The target is beta-L-arabinobiosidase (HypBA2), a sugar-cleaving enzyme from Bifidobacterium longum subsp. longum; the sequence here may cover just one domain. The binder, an antibody Fv, sits on a site made of beta strands and neighboring loops. Nothing here is measured at the bench: all structures and effects on binding are a model's predictions.

Target sequence: TNVDSASKSTTNVAKDADVTGTTYAEKDTNYPAKNAVDGKTVMESFWGTKGSENKTDTLNIKFKDGKQKIDDIRLYFYQSSSSQTISGYAEPANYKLEYQKDDGTWAPIADQVRTPNYAGANYNRIQFTPVETTTIRVTFTPQAGMAVGVKEIEAYNT

Starting design: VH: QVQLVQSGAEVKKPGASVKVSCKAFGYTFTGHDLHWVRQAPGQGLEWVGWINPNSGDTNYAQKFQGRVTMTRDTSISTAYMELSRLRSDDTAVYYCARVRWGYDAFDIWGQGTMVTVSS VL: DIQMTQSPSSVSASVGDRVTIACRASQSISSYLNWYQQRPGKAPQLLIYAASSLQSGVPSRFSGSGSGTDFTLTINSLQPEDFATYYCQQSYYTPWTFGGGTKLEIK

Structure prediction before any mutation:
């Protein structure tokens, strides 16, 4: 068993994850879900929910290397500004983090410490009691009249 | 110690308004959503709505939309719920409760404020 | 809105008994199901969060199980202080909703 490369590293285990099961953006070719796991936090590379008719949308992240121990998730949101041409995006009003248990059911990631406490306009760090899982998902509730753009989601074992 | 302390009991006539306060101690007030839940005598629990004490944003149950206003004063770590055009079926104990994000549960409750509406 | 159906509405039991309370959601709420205990004249207190996780300070005789739509609270070896009303509550969809309650009475 090789635990050292996965157990305490700076490796983002969410990079290039399988995003199948994401509830929106598979039909929107401009801002597909894969942009949230491509390792880029630049403005043009985000998963966007603009045009979604869903009250919430869920980003599904199945780690490419199978089961991972994680205790640290980082979320990077896109927000529209007066200096940018892409409009209608702001950080979500709320987000829910879940992991998939071995029996295939989903559980909330418990004991979260969020920095910042409410969704920040750009960078968000979520630390928690470690979980072992193949898959995480994040469900976003948008602000009224806005869409959610996720530039990147990262997962670490720190 | 972490606690929520509510204002005292109120007796009101139909058509009046009531404003209940909820003061937070022992935690960062602006770091958690605050919810209001009521319980009519001998009845179950009914969700009224919530406030984000950082932004002031609110969300109300449809039943109360147009009659309830939730506000806060961050300088004194206090949230308020005002219910207008009271009727006898608004008689209830009103609780404020803190939500811990992640598992989204009411981990701290105020002691409750009895509001009695009678003619 | 998510309807939470709680059963039974009341149960009569003796100290030492095992009691099971059921809660059903009208659609999947994942594991965002919480259980509260309310003693007469007191505010509710959190017992179980995330369907099965025990709140700090709650005795191990309390346990929760389930996911999706069907959930169970179990009290093993009932104690005198457990005679109270129990509520389930979902926190997955706004508005957050409660079950109708289960009053646990001494036989």
């Amino acid at each position: 068993t090789n635990v050292d490369s996965a157990s305490k590293s700076t490796t983002n285990v969410a990079k290039d994850a399988d995003v199948t099961g994401t509830t929106y953006a598979e039909k929107d070719t401009n801002y597909p879900a894969k942009n949230a796991v491509d390792g880029k936090t630049v403005m043009e590379s985000f998963w966007g929910t603009k045009g979604s008719e869903n009250k919430t949308d869920t980003l599904n992240i199945k780690f490419k290397d199978g089961k991972q121990k994680i205790d640290d998730i980082r979320l990077y949101f896109y927000q529209s500004s007066s200096s940018q041409t892409i409009s209608g995006y702001a950080e979500p009003a709320n987000y829910k983090l879940e992991y998939q248990k071995d029996d295939g059911t989903w559980a909330p990631i418990a004991d979260q410490v969020r920095t910042p406490n409410y969704a920040g306009a750009n960078y968000n760090r979520i630390q928690f009691t470690p979980v072992e899982t193949t898959t995480i998902r994040v469900t976003f509730t948008p602000q009224a009249g806005m869409a959610v753009g996720v530039k990147e989601i990262e997962a670490y074992n720190t | 110690q972490v606690q929520l302390v509510q204002s005292g009991a109120e007796v009101k006539k139909p058509g009046a308004s009531v404003k209940v306060s909820c003061k937070a101690f022992g935690y960062t007030f602006t770091g958690h959503d605050l919810h209001w839940v009521r319980q009519a005598p001998g009845q179950g629990l009914e969700w009224v709505g919530w406030i984000n004490p950082n932004s002031g944003d609110t969300n109300y149950a449809q039943k109360f939309q147009g009659r309830v206003t939730m506000t806060r004063d961050t300088s004194i770590s206090t949230a308020y719920m005002e219910l207008s055009r009271l009727r006898s079926d608004d008689t209830a104990v009103y609780y404020c409760a803190r939500v811990r994000w992640g598992y989204d549960a009411f981990d701290i409750w105020g002691q409750g404020t009895m509001v009695t509406v009678s003619s | 809105d998510i309807q939470m159906t709680q059963s039974p509405s009341s149960v009569s039991a003796s100290v030492g008994d095992r009691v099971t309370i059921a809660c059903r959601a009208s659609q999947s709420i994942s594991s965002y199901l919480n259980w509260y205990q309310q003693r007469p004249g007191k505010a509710p207190q959190l017992l179980i969060y995330a369907a099965s996780s025990l709140q700090s300070g709650v005795p191990s005789r309390f346990s929760g199980s389930g996911s999706g739509t069907d959930f169970t609270l179990t009290i093993n070896s009932l104690q005198p202080e457990d005679f109270a009303t129990y509520y389930c509550q979902q926190s997955y969809y706004t508005p957050w909703t409660f079950g109708g309650g289960t009053k646990l009475e001494i036989k």

Binder residues are marked HC (heavy chain) or LC (light chain), and numbering runs sequentially along each chain, without an antibody numbering scheme. Each trial is compared with its parent, the best design so far.

At the start, LC Tyr32 lies against target Lys96, Glu98 and Pro108 on the strands, and HC Asp104 forms a salt bridge with that lysine. HC Trp101 rests on target Arg114 and Asn117, while HC Asp33, Asn52 and Asn54 gather around the target's loop residue Tyr118.

## Trial 1: HC position 33

What does HC D33W, an aromatic replacement in CDR-H1, do?

Result: Predicted affinity decreases sharply. In the parent, HC Asp33 lies against target Tyr118 and hydrogen-bonds to it. With tryptophan, the model cannot place the binder reliably. Losing that bond is a plausible cause, and the added bulk may contribute.

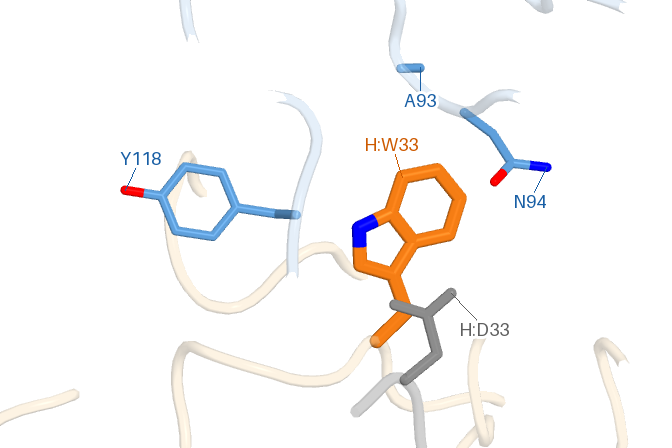
HC D33W near target Ala93, Asn94 and Tyr118, with the old side chain in gray, the new one in orange and target residues in blue. Each close-up shows one of several predicted models, with close polar atoms joined by dashes; a bond that most other predictions lack is treated as absent in the text.

## Trial 2: HC positions 33 and 104

How does HC D33Y fare together with HC D104E in CDR-H3?

Result: The design probably ranks lower. HC Tyr33 loses the aspartate's hold on target Tyr118, and HC Glu104 loses the salt bridge to target Lys96. Neither finds a lasting partner, and the binder shifts on the target. Keeping a negative charge does not preserve the salt bridge here, though either mutation could be responsible.

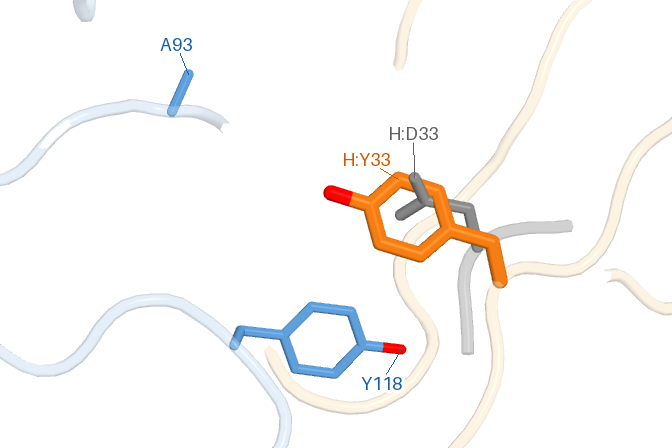
HC D33Y with target Ala93 and Tyr118.

## Trial 3: Alanine at HC position 33

What happens when HC D33A trims the side chain to a methyl group?

Result: By the model, this design is far less likely to bind. Alanine cannot make the side-chain hydrogen bond to target Tyr118, and no dependable binding arrangement emerges. Since both a small and a large replacement do badly, the starting interface seems to rely on the aspartate itself.

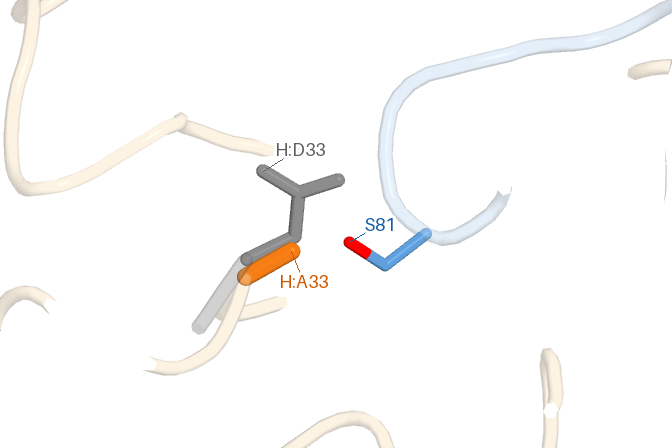
HC D33A with target Ser81, the old binder overlaid on the new pose.

## Trial 4: HC positions 33 and 59

What comes of pairing HC D33Y with HC N59Y in CDR-H2?

Result: The modelled interaction probably gets weaker, so the starting design remains the parent. HC Tyr33 hydrogen-bonds to the backbone of target Ala93 in place of the old contact with Tyr118. HC position 59 has no stable contact before or after.

Elsewhere, HC Asn54 gains a hydrogen bond to target Tyr118 and HC Trp101 one to the backbone of target Asn117, while LC Ser31 loses its bond to the backbone of target Trp106. The new contacts apparently do not repay the losses.

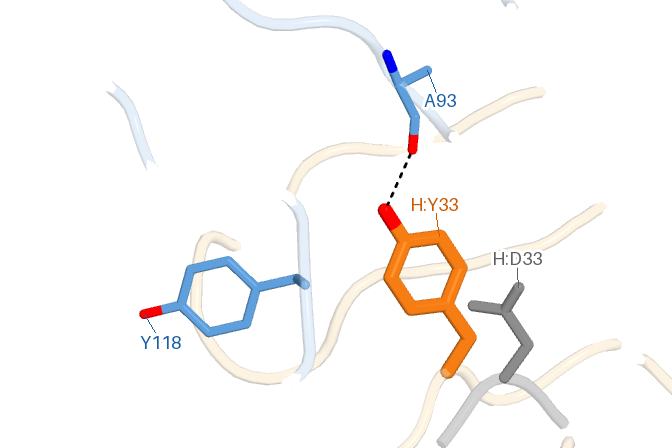
HC D33Y shown beside target Ala93 and Tyr118.

## Trial 5: CDR-H1 and the LC loops

What is the effect of HC D33A combined with LC Q27E, S53R, Y92W and T94Y?

Result: Predicted affinity increases, and all five mutations pass into the new parent. In CDR-L3, LC Tyr92 rests only on target Lys96, whereas LC Trp92 also covers target Glu98 and Thr139. LC Tyr94 reaches target Thr141, where the threonine has no stable contact. Broad rings suit such a strand surface because they can lie over threonine methyl groups and the hydrocarbon stems of charged side chains.

LC Arg53 in CDR-L2 just grazes target Ala110, and LC Glu27 in CDR-L1 has no steady partner. HC Ala33 only brushes target Tyr118, while the HC Gly31 backbone gains a hydrogen bond to target Asn117. The LC mutations evidently offset HC D33A, so costly alone. The wider CDR-L3 packing may be why, but no single mutation is isolated.

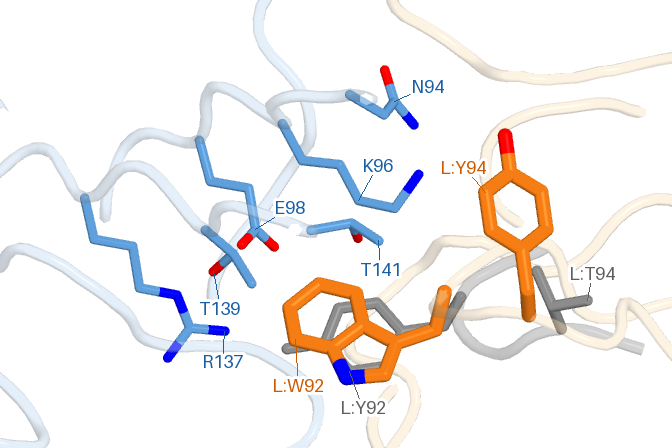
LC Y92W and T94Y with target Asn94, Lys96, Glu98, Arg137, Thr139 and Thr141.

## Trial 6: HC position 54

How does the design respond to HC N54Y in CDR-H2?

Result: It ranks about level with the parent, which is kept. Tyrosine leans on target Tyr118 just as asparagine does. HC Ala33 settles against that target ring, but HC Trp101 leaves it and HC Gly31 loses its bond to target Asn117. The larger side chain seems merely to redistribute contacts.

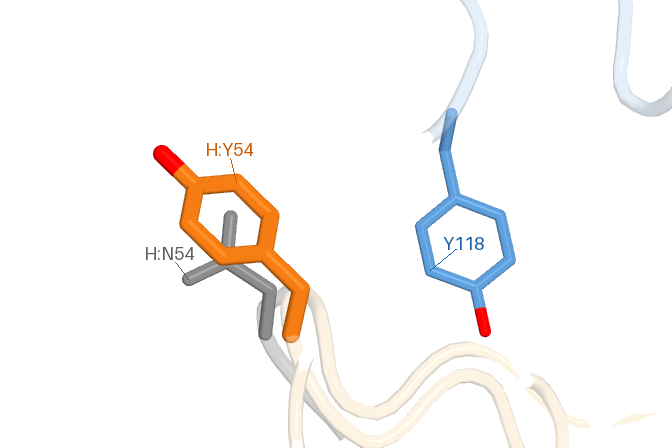
HC N54Y with target Tyr118.

## Trial 7: HC position 33 and LC position 92

What follows from HC A33G with LC W92Y?

Result: The pair is expected to reduce affinity slightly and is not kept. The HC Gly33 backbone hydrogen-bonds to target Tyr118, which alanine only brushes. LC Tyr92 holds on to target Lys96 but gives up Glu98 and Thr139. This fits a benefit from tryptophan's larger ring, although glycine's flexibility could also carry a cost.

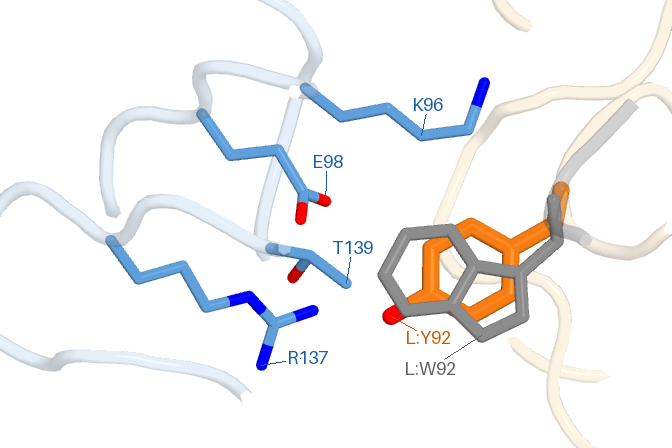
LC W92Y with target Lys96, Glu98, Arg137 and Thr139.

## Trial 8: HC position 53

What does HC P53I do in CDR-H2?

Result: The modelled interaction gets much weaker. HC Pro53 makes only glancing contact with target Tyr118, yet with isoleucine the model finds no convincing placement for the binder. Direct contacts do not explain this. Proline restricts the backbone, so it may shape the loop that presents its neighbors to the target.

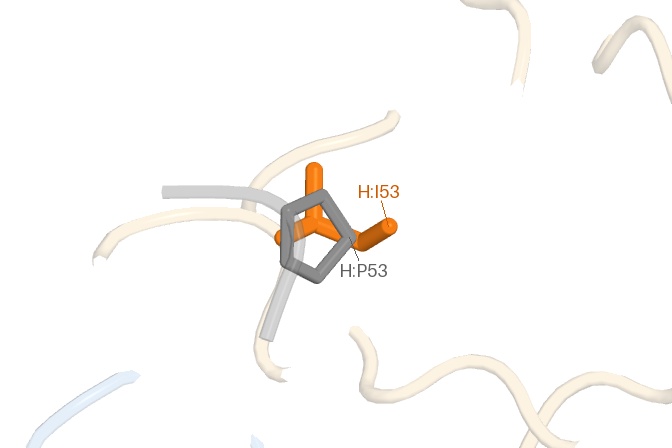
HC P53I, with the old binder overlaid on the new pose and no target residue near enough to draw.

## Trial 9: CDR-H2, CDR-H3 and CDR-L3

How do HC D57N, HC G102A and LC W96Y fare together?

Result: The combination is expected to enhance affinity and becomes the parent. HC Asn57 hydrogen-bonds to target Gln143, which the aspartate hardly reaches; an amide can both donate and accept such bonds. HC Ala102 sits against target Gln112, where glycine only skims the surface. LC Tyr96 comes into faint contact with target Asn94 and Lys96.

New hydrogen bonds also join HC Tyr103 to the backbone of target Ile109, and the LC Trp92 backbone to target Lys96. The predicted gain comes despite losing the HC Asp104 salt bridge, and cannot be assigned to one mutation.

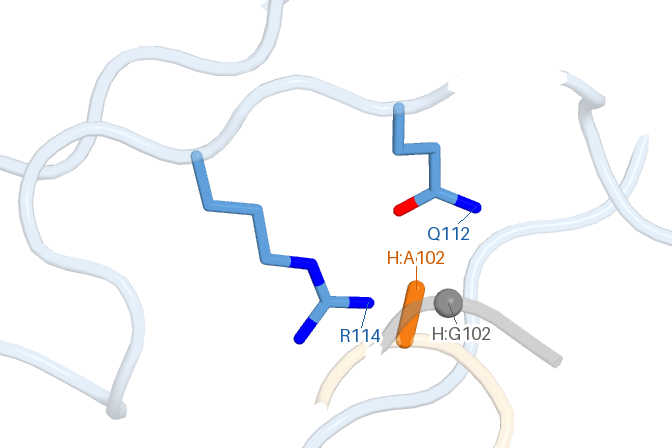
HC G102A with target Gln112 and Arg114.

## Trial 10: HC position 102

What happens when HC A102G alone restores the glycine?

Result: Predicted affinity is essentially unchanged, and the parent stays. Packing on target Gln112 fades to light contact with Pro108, Gln112 and Arg114. HC Thr30 and Asn52 gain hydrogen bonds to target Asn117, while HC Gly31 loses its own and HC Asn54 releases target Tyr118. The alanine methyl therefore seems unnecessary for the gain in trial 9.

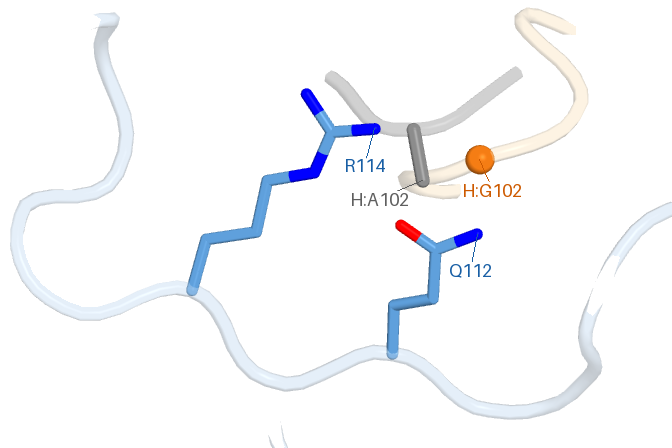
HC A102G with target Gln112 and Arg114.

## Trial 11: CDR-H1, CDR-H3 and CDR-L3

What do HC A33S, HC A102G and LC Y93T do as a set?

Result: By the model, the design is about as likely to bind as the parent, which is retained. LC Tyr93 spans target Lys55, Thr56 and Thr141, but the smaller threonine keeps only Thr56. HC Gly102 loosens the contact with target Gln112, and HC position 33 stays unengaged. In possible compensation, HC Asp104 regains its salt bridge to target Lys96 and hydrogen-bonds to target Asn94.

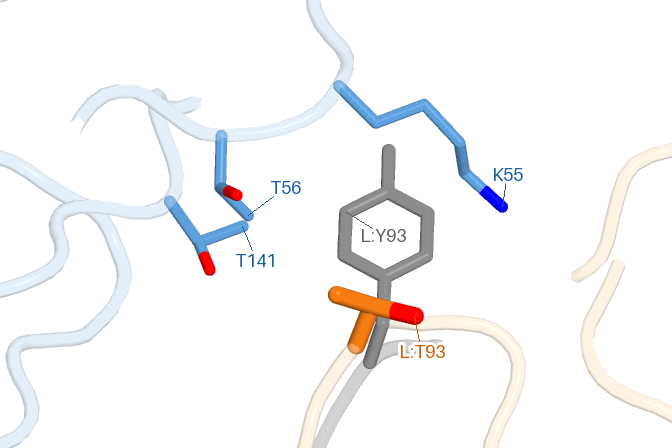
LC Y93T with target Lys55, Thr56 and Thr141.

## Trial 12: HC position 101, LC positions 91 and 92

What is the outcome of HC W101Y with LC S91Q and W92T?

Result: The design ranks far lower. In the parent, HC Trp101 lies on target Asn117 and Tyr118, LC Trp92 covers target Lys96 and Thr139, and the backbones of LC Ser91 and Trp92 hydrogen-bond to that lysine. The mutant has no trustworthy docked structure. Shrinking both tryptophans may loosen both chains at once, and glutamine may crowd CDR-L3, but these effects cannot be separated.

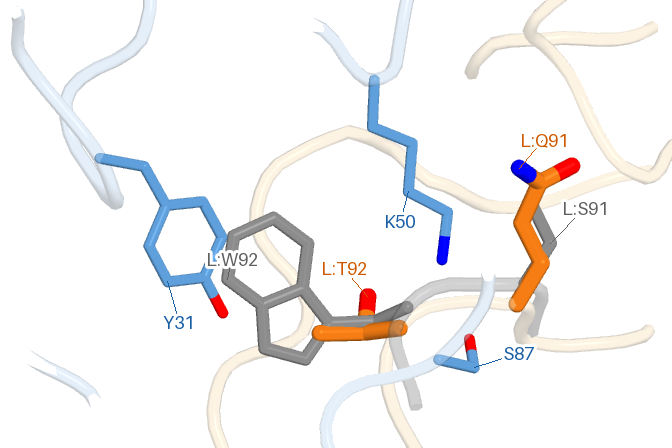
LC W92T and S91Q with target Tyr31, Lys50 and Ser87, the old binder overlaid on the new pose.

## Trial 13: HC positions 100 and 101, LC position 93

How does the design fare with HC R100W, HC W101N and LC Y93T?

Result: A large decrease in affinity is predicted. HC Asn101 loses the tryptophan's packing on target Asn117 and Tyr118. HC Trp100 does not stand in for it, making no lasting contact, like the arginine it replaces. LC Thr93 only skims target Lys55, Thr56 and Lys96. Because LC Y93T is tolerated in trial 11, the CDR-H3 mutations are the likelier cause, particularly the loss of the ring at HC position 101.

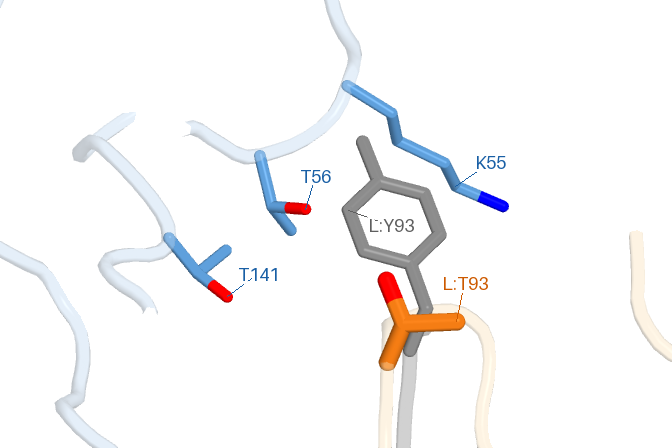
LC Y93T beside target Lys55, Thr56 and Thr141.

## Trial 14: HC positions 54 and 100, LC position 93

What comes of HC N54R, HC R100F and LC Y93T?

Result: The modelled interaction probably gets weaker, leaving the trial 9 design as parent. HC Arg54 still lies against target Tyr118 but lacks the asparagine's hydrogen bond. HC Phe100 finds no steady partner, and LC Thr93 scarcely reaches target Thr56. This design also has an aromatic at HC position 100 but keeps HC Trp101, and its less decisive decline is consistent with that tryptophan mattering in trial 13.

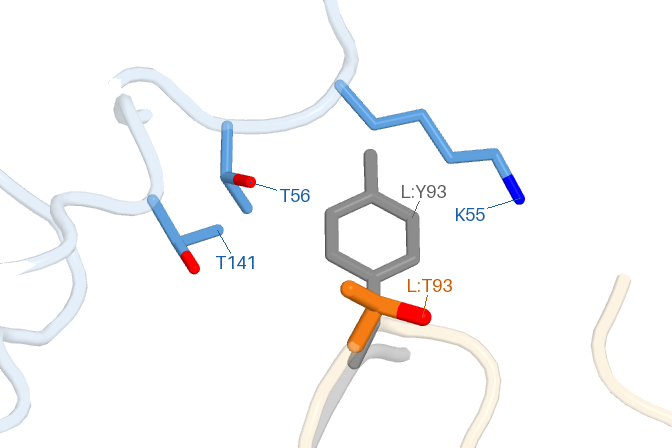
LC Y93T shown with target Lys55, Thr56 and Thr141.

## Trial 15: HC positions 33 and 102, LC position 96

What happens with HC A33L, HC A102G and LC Y96W?

Result: The design ranks higher, and all three mutations are kept. HC Leu33, like the alanine, has no stable target contact. HC Gly102 trades packing on target Gln112 for light contacts, and LC Trp96 loses the tyrosine's faint ones.

Elsewhere, HC Asn54 moves its hydrogen bond from target Tyr118 to Asn117, which also bonds to HC Thr30 and Asn52 in place of HC Gly31. A similar rearrangement brings no predicted gain in trial 10, so these contacts do not fully explain the outcome. Leucine may help by packing within the antibody.

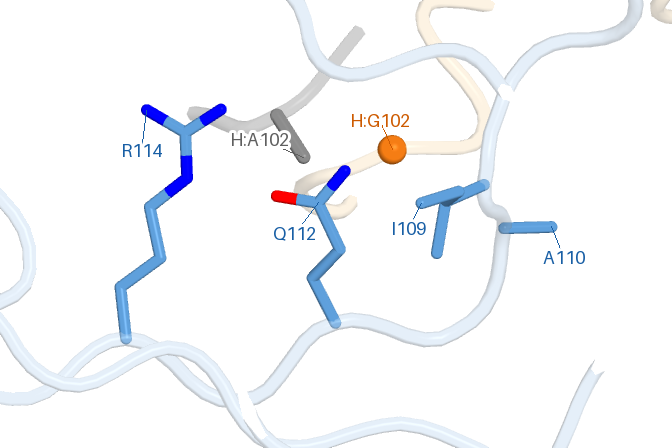
HC A102G with target Ile109, Ala110, Gln112 and Arg114.

## The final design

The trial 15 design is the best overall and ranks far higher than the start. It carries HC D33L and D57N with LC Q27E, S53R, Y92W and T94Y, and its interface is predicted with confidence.

Final design: VH: QVQLVQSGAEVKKPGASVKVSCKAFGYTFTGHLLHWVRQAPGQGLEWVGWINPNSGNTNYAQKFQGRVTMTRDTSISTAYMELSRLRSDDTAVYYCARVRWGYDAFDIWGQGTMVTVSS VL: DIQMTQSPSSVSASVGDRVTIACRASESISSYLNWYQQRPGKAPQLLIYAASRLQSGVPSRFSGSGSGTDFTLTINSLQPEDFATYYCQQSWYYPWTFGGGTKLEIK

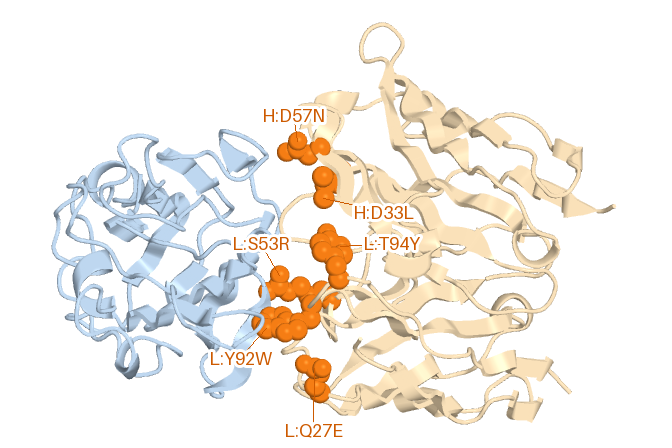
The whole final complex, with the target in pale blue, the binder in pale orange and side chains that differ from the start as orange spheres.

## What this target wants from a binder

On the strands, the predictions favor aromatic cover: LC Tyr32 over target Lys96, Glu98 and Pro108, and LC Trp92 over target Lys96, Glu98 and Thr139. Polar contacts surround these rings. Acidic HC Asp104 and LC Glu27 pair with target Lys96 and Lys55 respectively, although neither bridge is present in every parent. LC Ser30 hydrogen-bonds to target Glu98 and Arg137, LC Ser31 to the target Trp106 backbone, and the LC Ser91 backbone to target Lys96.

Toward the target's Ala110 to Tyr118 stretch, the favored design keeps large rings, with HC Trp101 on target Arg114 and Asn117 and HC Tyr103 on target Ala110 and Asp111. Small amides at HC positions 52 and 54 hydrogen-bond to target Asn117. HC position 102 accepts glycine or alanine. HC position 33 depends on context: aspartate is favored in the starting design, while alanine or leucine fits once the LC mutations are present.

The predictions argue against replacing HC Asp33 without that support, exchanging HC Pro53 for isoleucine, or using combinations that remove HC Trp101. Aromatics at HC positions 59 and 100 find no stable contact and show no predicted benefit in the combinations tried.